The target is a DUF465 domain-containing protein from Desulfarculaceae.

Target sequence: MEQQDLALLERLVAENDELAQLWKQHQELETALEGFNHRVYLSSEEQLERKRLQKIKLAGRDRIEAILAEHRRQNGQDR

Starting nanobody (both chains are numbered sequentially): QVQLQESGGGLVQAGDSLRLSCAASGRTFSIFGMGWFRQAPGKEREFVAASASKTYYADSVKGRFTISRNNAKNTVYLQMNSLKPEDTAVYYCVASIIVVLSPSDFLSDFSYWGQGTQVTVSS

The two are predicted to dock like this:
Amino acid sequence: MEQQDLALLERLVAENDELAQLWKQHQELETALEGFNHRVYLSSEEQLERKRLQKIKLAGRDRIEAILAEHRRQNGQDR
Amino acid sequence: QVQLQESGGGLVQAGDSLRLSCAASGRTFSIFGMGWFRQAPGKEREFVAASASKTYYADSVKGRFTISRNNAKNTVYLQMNSLKPEDTAVYYCVASIIVVLSPSDFLSDFSYWGQGTQVTVSS
Repeated sequence: MEQQDLALLERLVAENDELAQLWKQHQELETALEGFNHRVYLSSEEQLERKRLQKIKLAGRDRIEAILAEHRRQNGQDR
Repeated sequence: QVQLQESGGGLVQAGDSLRLSCAASGRTFSIFGMGWFRQAPGKEREFVAASASKTYYADSVKGRFTISRNNAKNTVYLQMNSLKPEDTAVYYCVASIIVVLSPSDFLSDFSYWGQGTQVTVSS
């Protein structure tokens, strides 16, 4: 995520409950996926769970980006 | 993994009230929404009510059903008043580990479902 997008996101989460929940979800998924990256062994079930979490993260990122893009369209970036 | 346990179903008469409960356990992530769907014999599963970023109700239950949630217990409740024979169905609890922006978001692969509890309303 670009620096200017992160700054806008951090301002907007105070005003947009849906964006705040999406950002919380993103942070939880980052932590969980990092935990898999430090494992020497993953069971078949854990490998499937990692893939599932990656899908959720991608979908959530796309939703965050859509909200930011709509905000820029309506308000000229900083609104 | 999230496990859901429903309770409170049963057989009642038209006009009666019933309260369903559903508790979530075993989670490792925030639960962003919980709610209820129902399925009558020969019909498709339909949305009833949800507690998420907003509270949602199907038009057919507005004013009669009230959803509430205890976040400390990860438990959702459905108070069903003025029950009608048309409310007869298996009621399924659902929980989402993704953000819920509409009732259809519960139909994704990112939701967990209970086993269902039967509600039967006789005339």

All structures and binding outcomes here are computed predictions, not measurements.

## Variant 1

Problem: In the binder, Ser53 (CDR2) grazes the target's Glu18 and Gln21, Leu101 (CDR3) rests against its Glu18 and Arg63, and the backbone of Asp109 (CDR3) hydrogen-bonds to its Arg52. What follows from changing serine 53 to aspartate, leucine 101 to tyrosine and aspartate 109 to glutamine?

Solution: The variant underperforms in silico, so the starting design remains the parent sequence. No reliable pose emerges. Aspartate might repel the target's Glu18, but no single change can be blamed.

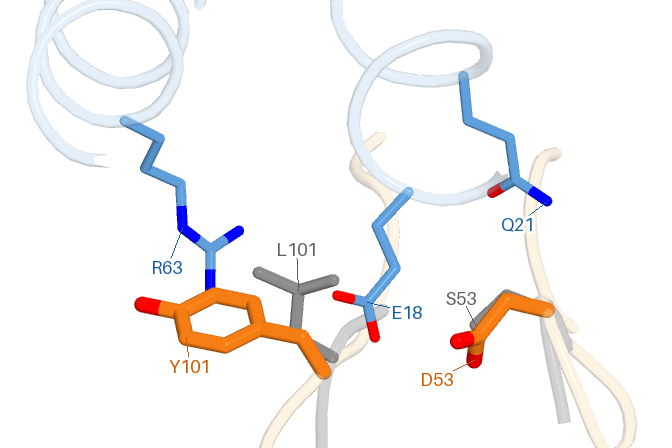
Leucine 101 to tyrosine and serine 53 to aspartate, overlaid on the parent pose, with old side chains gray, new ones orange and target Glu18, Gln21 and Arg63 blue. In every panel, a dashed line is a polar contact in that particular model; the discussion ignores those that don't recur across predictions.

## Variant 2

Problem: Binder Asp109 holds the target's Arg52 through its backbone. What about aspartate 109 to glutamate alone?

Solution: Predicted binding is about level, and the parent sequence stays. Glu109 only brushes the target's Arg52 and Lys55. Keeping a negative charge near these basic residues may offset the lost hydrogen bond.

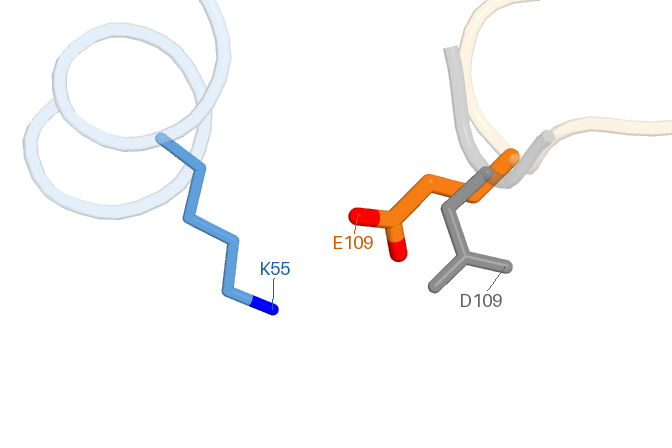
Aspartate 109 to glutamate, with target Lys55.

## Variant 3

Problem: Ser111, in the binder's CDR3, has no lasting target contact. Does serine 111 to asparagine matter?

Solution: It brings a predicted loss and is dropped. The binder's placement becomes uncertain, which the contacts do not explain.

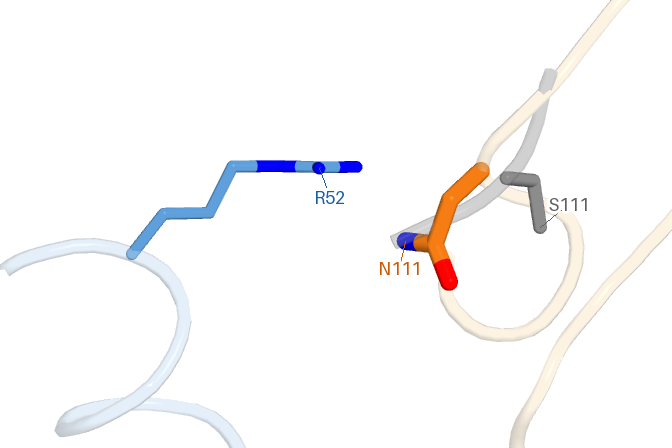
Serine 111 to asparagine, overlaid on the parent pose near target Arg52.

## Variant 4

Problem: Binder Leu101 lies against the target's Glu18 and Arg63. How does leucine 101 to phenylalanine fare?

Solution: This variant outperforms in silico and becomes the parent sequence. Phe101 keeps those partners and reaches the target's Leu22, while binder Ser30 gains a hydrogen bond to target Lys24. The larger ring probably covers more nonpolar surface, and its flat face suits arginine.

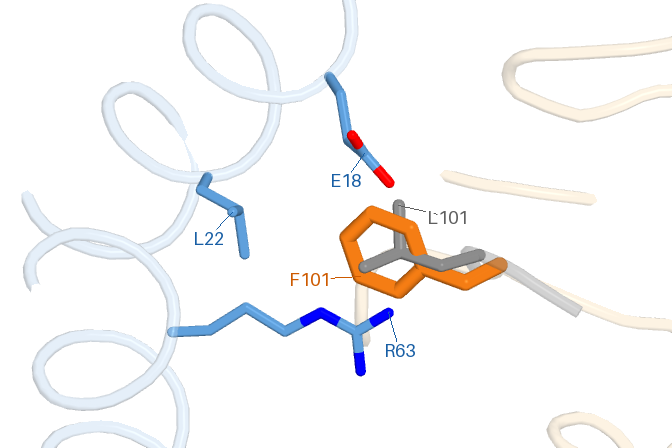
Leucine 101 to phenylalanine, with target Glu18, Leu22 and Arg63.

## Variant 5

Problem: Phe32, in the binder's CDR1, leans on the target's helical Gln21, Lys24 and Gln25. What does phenylalanine 32 to methionine do?

Solution: The result is a predicted loss, and Phe32 stays. No dependable pose is found. With the surrounding residues as they are, a flexible chain may fill the ring's space poorly.

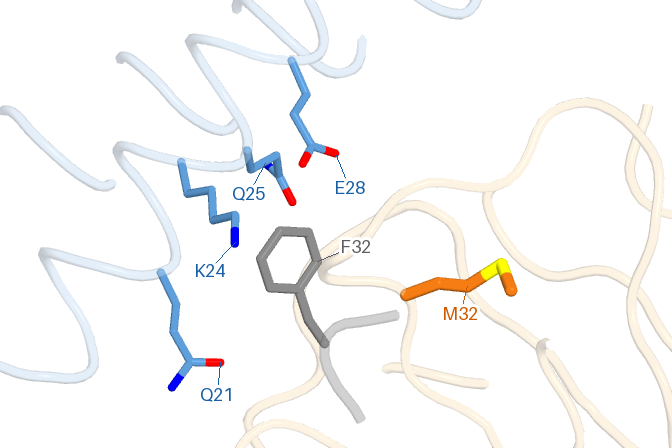
Phenylalanine 32 to methionine, with target Gln21, Lys24, Gln25 and Glu28.

## Variant 6

Problem: In the current parent sequence, CDR3's Ile97 only skims the target's Gln25 and Arg52. What comes of isoleucine 97 to leucine?

Solution: It underperforms in silico and is set aside. The pose is unresolved, and such faint contacts offer little explanation. Moving the side chain's branch point may disturb this version of the loop.

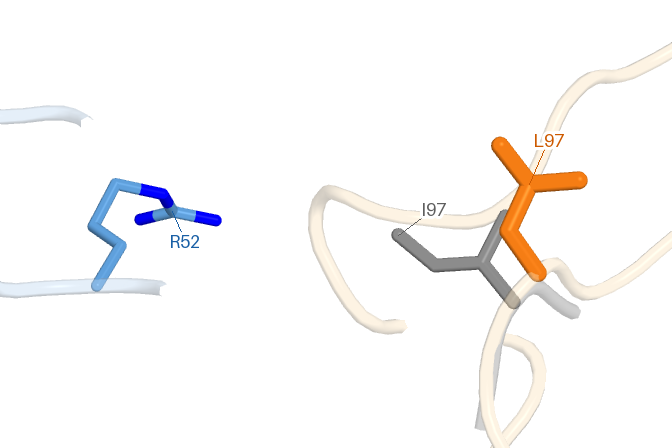
Isoleucine 97 to leucine, with target Arg52.

## Variant 7

Problem: Binder Phe29 (CDR1) covers target Ala32 and Leu53, Phe101 meets target Glu18, Leu22 and Arg63, and Phe110 (CDR3) meets target Arg52 and Ile56. What if we combine phenylalanine 29 to glycine, phenylalanine 101 to tyrosine and phenylalanine 110 to leucine?

Solution: A large predicted loss rules the combination out. No trustworthy pose remains. Stripping rings from positions 29 and 110 plausibly costs hydrophobic contact, though the changes cannot be separated.

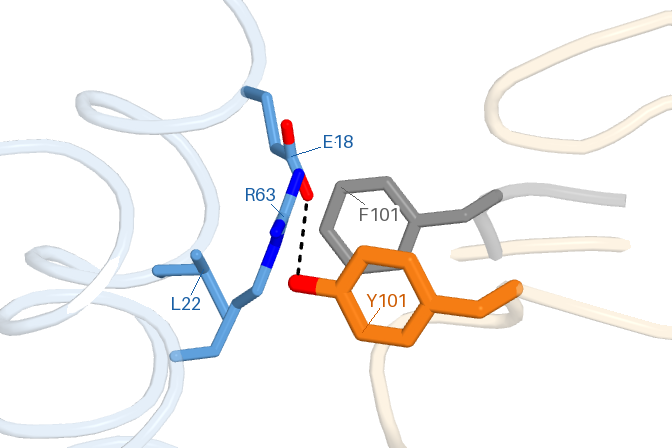
Phenylalanine 101 to tyrosine, with target Glu18, Leu22 and Arg63.

## Variant 8

Problem: Binder Phe32 sits among the target's polar Gln21, Lys24 and Gln25. How does phenylalanine 32 to glutamine compare?

Solution: It underperforms badly in silico, has no settled pose and is discarded. These polar target residues also have nonpolar carbon stems, which probably favor a hydrophobic neighbor over an amide.

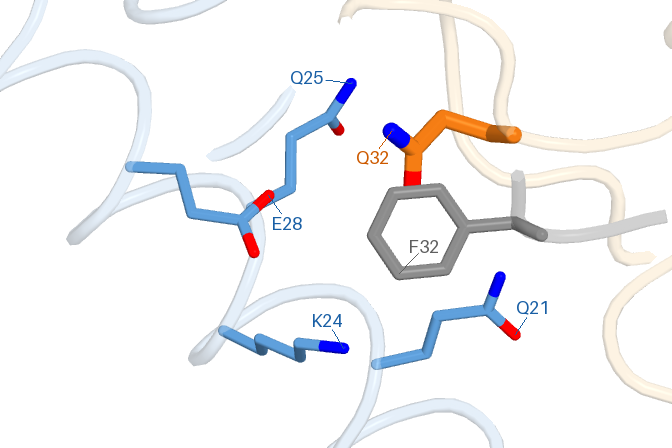
Phenylalanine 32 to glutamine, with target Gln21, Lys24, Gln25 and Glu28.

## Variant 9

Problem: Binder Phe32 contacts target Gln21, Lys24 and Gln25, while CDR3's Val100 has no stable partner there. What happens with phenylalanine 32 to methionine plus valine 100 to proline?

Solution: The pair gives a predicted loss, leaving the parent sequence unchanged. Its placement is unclear. Proline restricts the backbone, but here that does not appear to compensate for the missing ring.

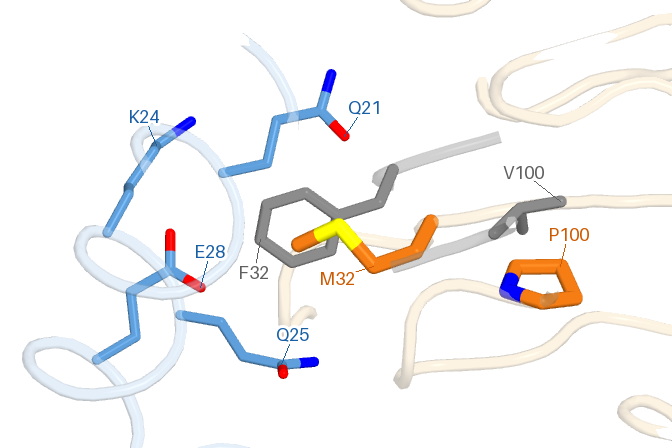
Phenylalanine 32 to methionine and valine 100 to proline, with target Gln21, Lys24, Gln25 and Glu28.

## Variant 10

Problem: Binder Phe32 adjoins target Gln21, Lys24 and Gln25, and Phe110 adjoins target Arg52 and Ile56. What about phenylalanine 32 to methionine with phenylalanine 110 to tyrosine?

Solution: The variant underperforms in silico and is not kept. It lacks a reliable pose. Methionine alone behaves similarly, so this says little about tyrosine.

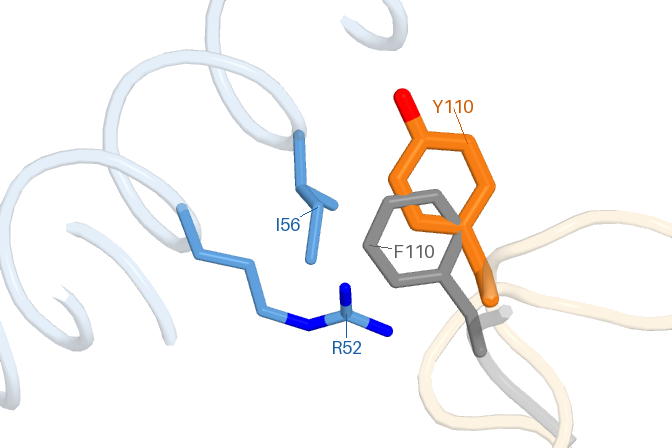
Phenylalanine 110 to tyrosine, with target Arg52 and Ile56.

## Variant 11

Problem: CDR3's Val99 nestles against the target's Gln21, Leu22 and Gln25, and its backbone hydrogen-bonds to that Gln25. What is the effect of valine 99 to isoleucine?

Solution: The predicted loss is large, so valine stays. No convincing pose is found. The site may be too snug for an extra carbon.

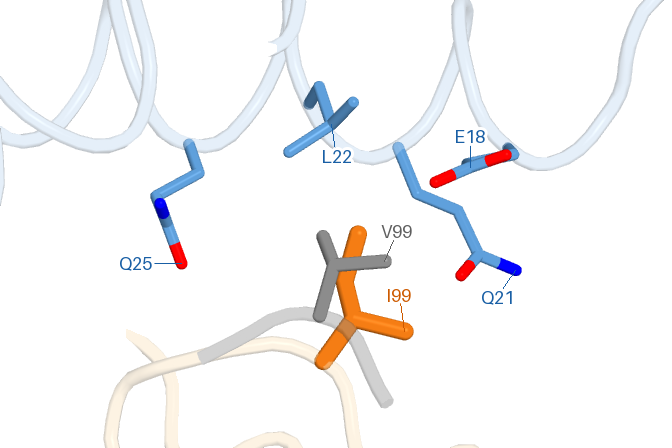
Valine 99 to isoleucine, with target Glu18, Gln21, Leu22 and Gln25.

## Variant 12

Problem: Binder Val99 has the same partners, target Gln21, Leu22 and Gln25. How does valine 99 to threonine do?

Solution: It too underperforms heavily in silico and is dropped, its pose uncertain. Threonine matches valine's shape but may bury a hydroxyl beside the target's Leu22. In this pose, both size and nonpolar character seem to matter.

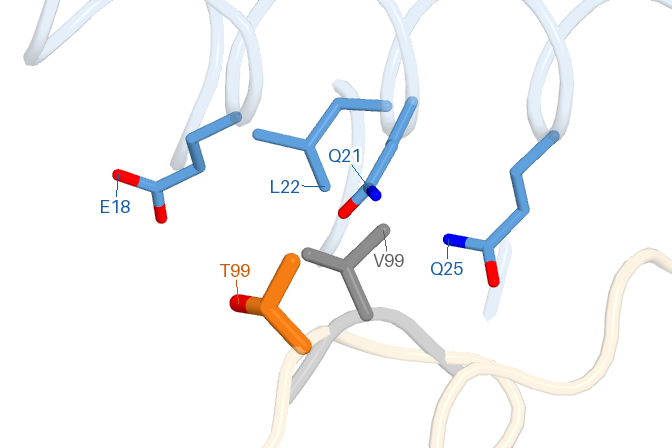
Valine 99 to threonine, with target Glu18, Gln21, Leu22 and Gln25.

## Variant 13

Problem: CDR1's Ile31 makes no persistent target contact, binder Ser53 grazes target Asp17 and Gln21, and binder Ile97 grazes target Gln25 and Arg52. What results from isoleucine 31 to valine, serine 53 to valine and isoleucine 97 to leucine?

Solution: Together they produce a predicted loss, and none is kept. The pose is again unsettled. Leu97 already underperforms alone, so the other changes are hard to judge.

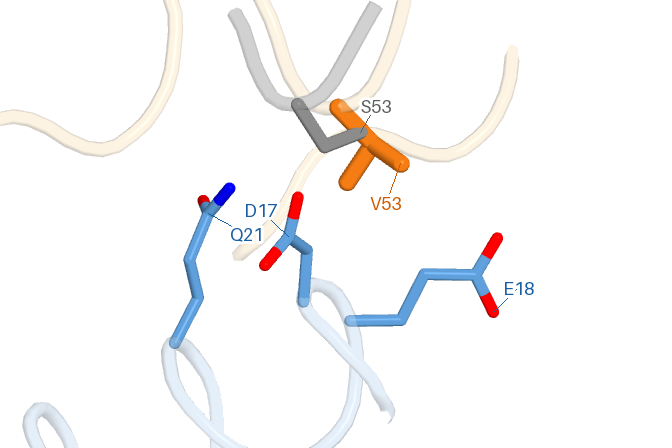
Serine 53 to valine, with target Asp17, Glu18 and Gln21.

## Variant 14

Problem: Binder Phe32 lies along target Gln21, Lys24 and Gln25. What does phenylalanine 32 to asparagine bring?

Solution: A steep predicted loss leaves the parent sequence in place. No firm pose appears. Like glutamine, this shorter amide probably supplies too little hydrophobic surface.

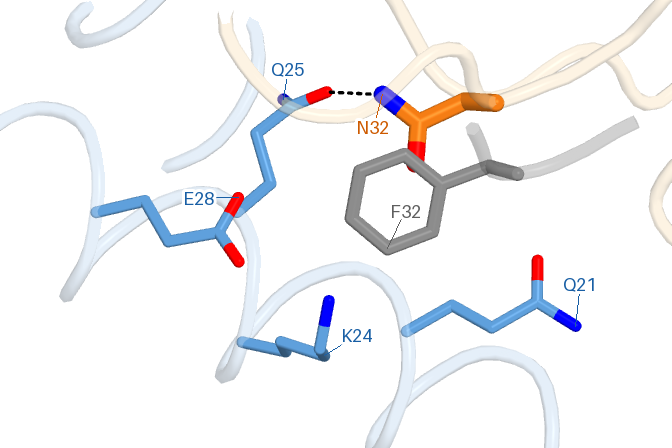
Phenylalanine 32 to asparagine, with target Gln21, Lys24, Gln25 and Glu28.

## Variant 15

Problem: Binder Phe32 touches target Gln21, Lys24 and Gln25, and Ser53 brushes target Asp17 and Gln21. How does phenylalanine 32 to methionine combine with serine 53 to valine?

Solution: The pair underperforms severely in silico and is discarded, with no dependable pose. The drop exceeds that of methionine alone, suggesting that valine suits the polar surroundings of position 53 poorly.

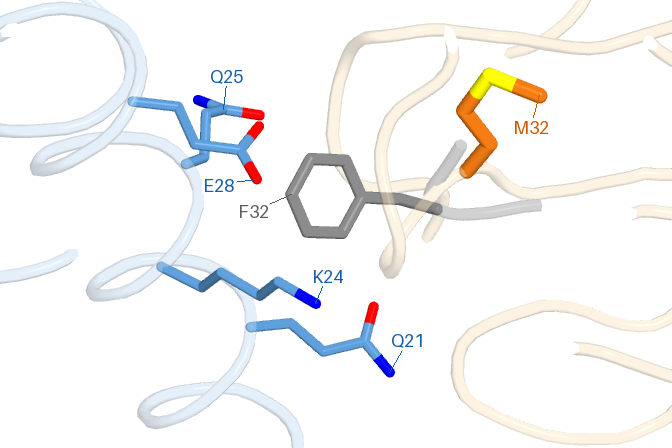
Phenylalanine 32 to methionine, overlaid on the parent pose with target Gln21, Lys24, Gln25 and Glu28.

## Variant 16

Problem: Binder Ile31 and Val100 lack steady target contacts, while Phe32 meets target Gln21, Lys24 and Gln25. What follows from isoleucine 31 to valine, phenylalanine 32 to methionine and valine 100 to proline?

Solution: A predicted gain makes this the new parent sequence. The pose shifts: Met32 lies against target Gln21, Leu22 and Gln25, Val31 brushes target Gln21, and Pro100 has no steady partner. Binder Phe29 gains target Leu29. Binder Ser30 trades its hydrogen bond to target Lys24 for side-on contact and a backbone bond with target Gln25, and binder Val99 leaves target Gln21 and Leu22.

Variant 9 differs only in retaining Ile31, so valine tips the balance in this combination. Its smaller size may let CDR1 resettle so that methionine reaches the target's Leu22.

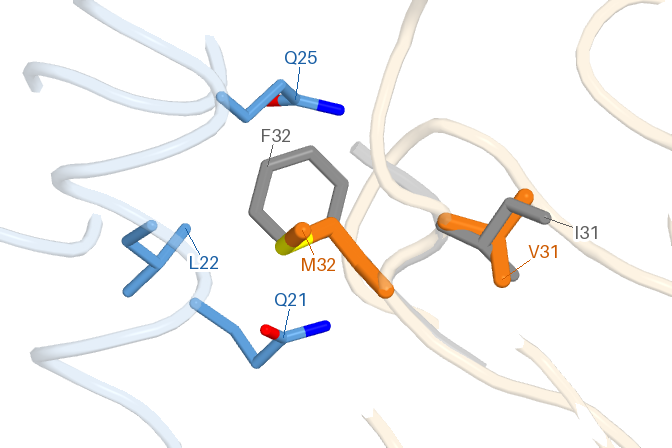
Phenylalanine 32 to methionine and isoleucine 31 to valine in the new pose, with target Gln21, Leu22 and Gln25.

## Variant 17

Problem: Binder Phe29 now spans target Glu28, Leu29, Ala32 and Leu53, and Phe101 rests on target Arg63. What about phenylalanine 29 to valine with phenylalanine 101 to methionine?

Solution: The predicted loss is large, and both rings stay. Val29 touches target Gln25 and Leu29 but misses the ring's other partners, while Met101 keeps target Arg63. Binder Val99 regains target Leu22, but Ser30 no longer nestles against target Gln25, and framework Asn71 leaves target Gln21. Uncovering the hydrophobic patch at position 29 is a plausible cause, though neither change is tested alone.

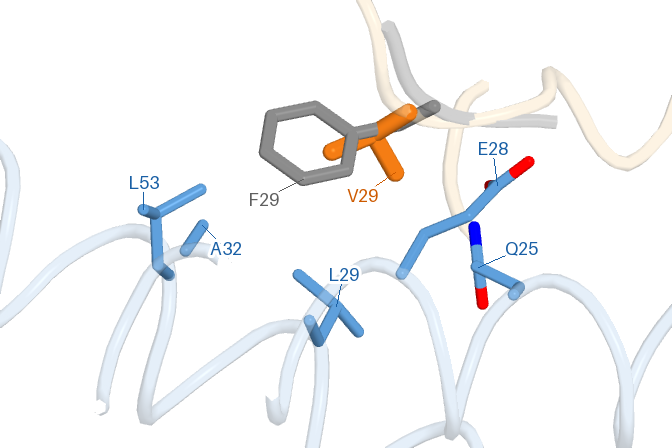
Phenylalanine 29 to valine, with target Gln25, Glu28, Leu29, Ala32 and Leu53.

## Variant 18

Problem: Binder Ile97 now contacts target Ile56 and hydrogen-bonds through its backbone to target Gln25, while Phe110 lies against target Arg52, Lys55 and Ile56. How do isoleucine 97 to leucine and phenylalanine 110 to tyrosine fare together?

Solution: The variant outperforms in silico, and both changes are kept. The partners are unchanged, so contacts do not explain the gain. Each change appears earlier in variants that underperform, and the shifted pose may accommodate them better.

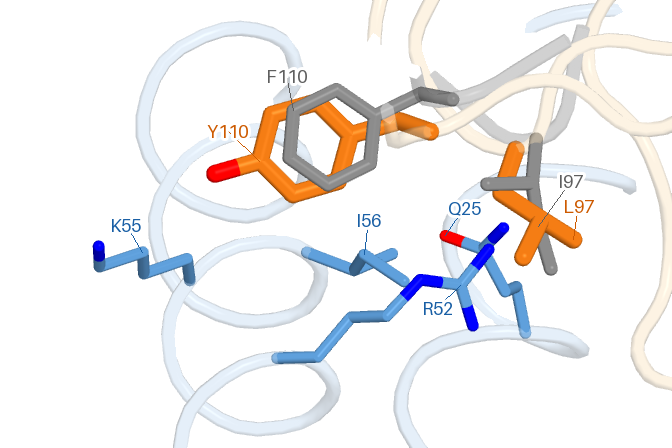
Phenylalanine 110 to tyrosine and isoleucine 97 to leucine, with target Gln25, Arg52, Lys55 and Ile56.

## What the predictions favor

Variant 18 is the best overall, with a confidently modelled interface and a large predicted gain over the start. It carries Val31, Met32, Leu97, Pro100, Phe101 and Tyr110.

Final sequence: QVQLQESGGGLVQAGDSLRLSCAASGRTFSVMGMGWFRQAPGKEREFVAASASKTYYADSVKGRFTISRNNAKNTVYLQMNSLKPEDTAVYYCVASLIVPFSPSDFLSDYSYWGQGTQVTVSS

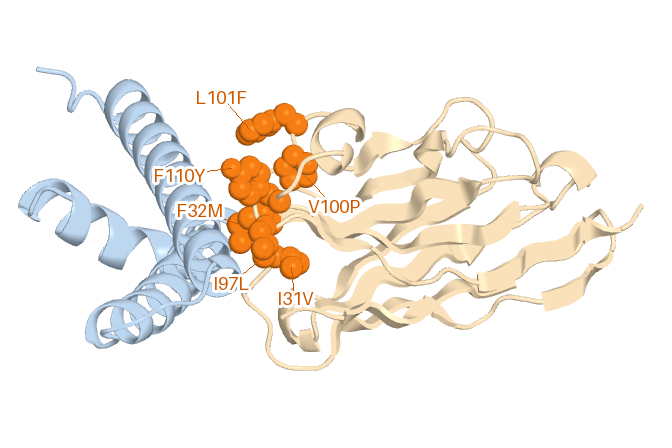
The final complex, with the target pale blue, the binder pale orange and side chains that differ from the start as orange spheres.

The predictions favor hydrophobic side chains laid along the target's helices. Aromatic rings suit binder position 29 over target Leu29, Ala32 and Leu53, position 101 against target Arg63, and position 110 against target Arg52, Lys55 and Ile56. Aliphatic residues at binder positions 97 and 98 cover target Ile56, with Ile98 also reaching target Ala59. Position 32 needs nonpolar bulk beside target Gln21 and Gln25: phenylalanine, or methionine when accompanied by Val31 and Pro100.

Hydrogen bonds, mostly from the binder's backbone, complete the modelled interface: Ser30 to target Gln25 and Glu28, Val31 to target Gln21, Leu97 to target Gln25, and Asp109 to target Arg52.

The predictions argue against amides at binder position 32, asparagine at 111 and, at least in the earlier pose, isoleucine or threonine at 99. Shrinking Phe29 or replacing Ser53 also looks risky, though both are tried only alongside other changes. Judge each change with its neighbors, since one that brings a predicted loss alone can belong to a favored combination.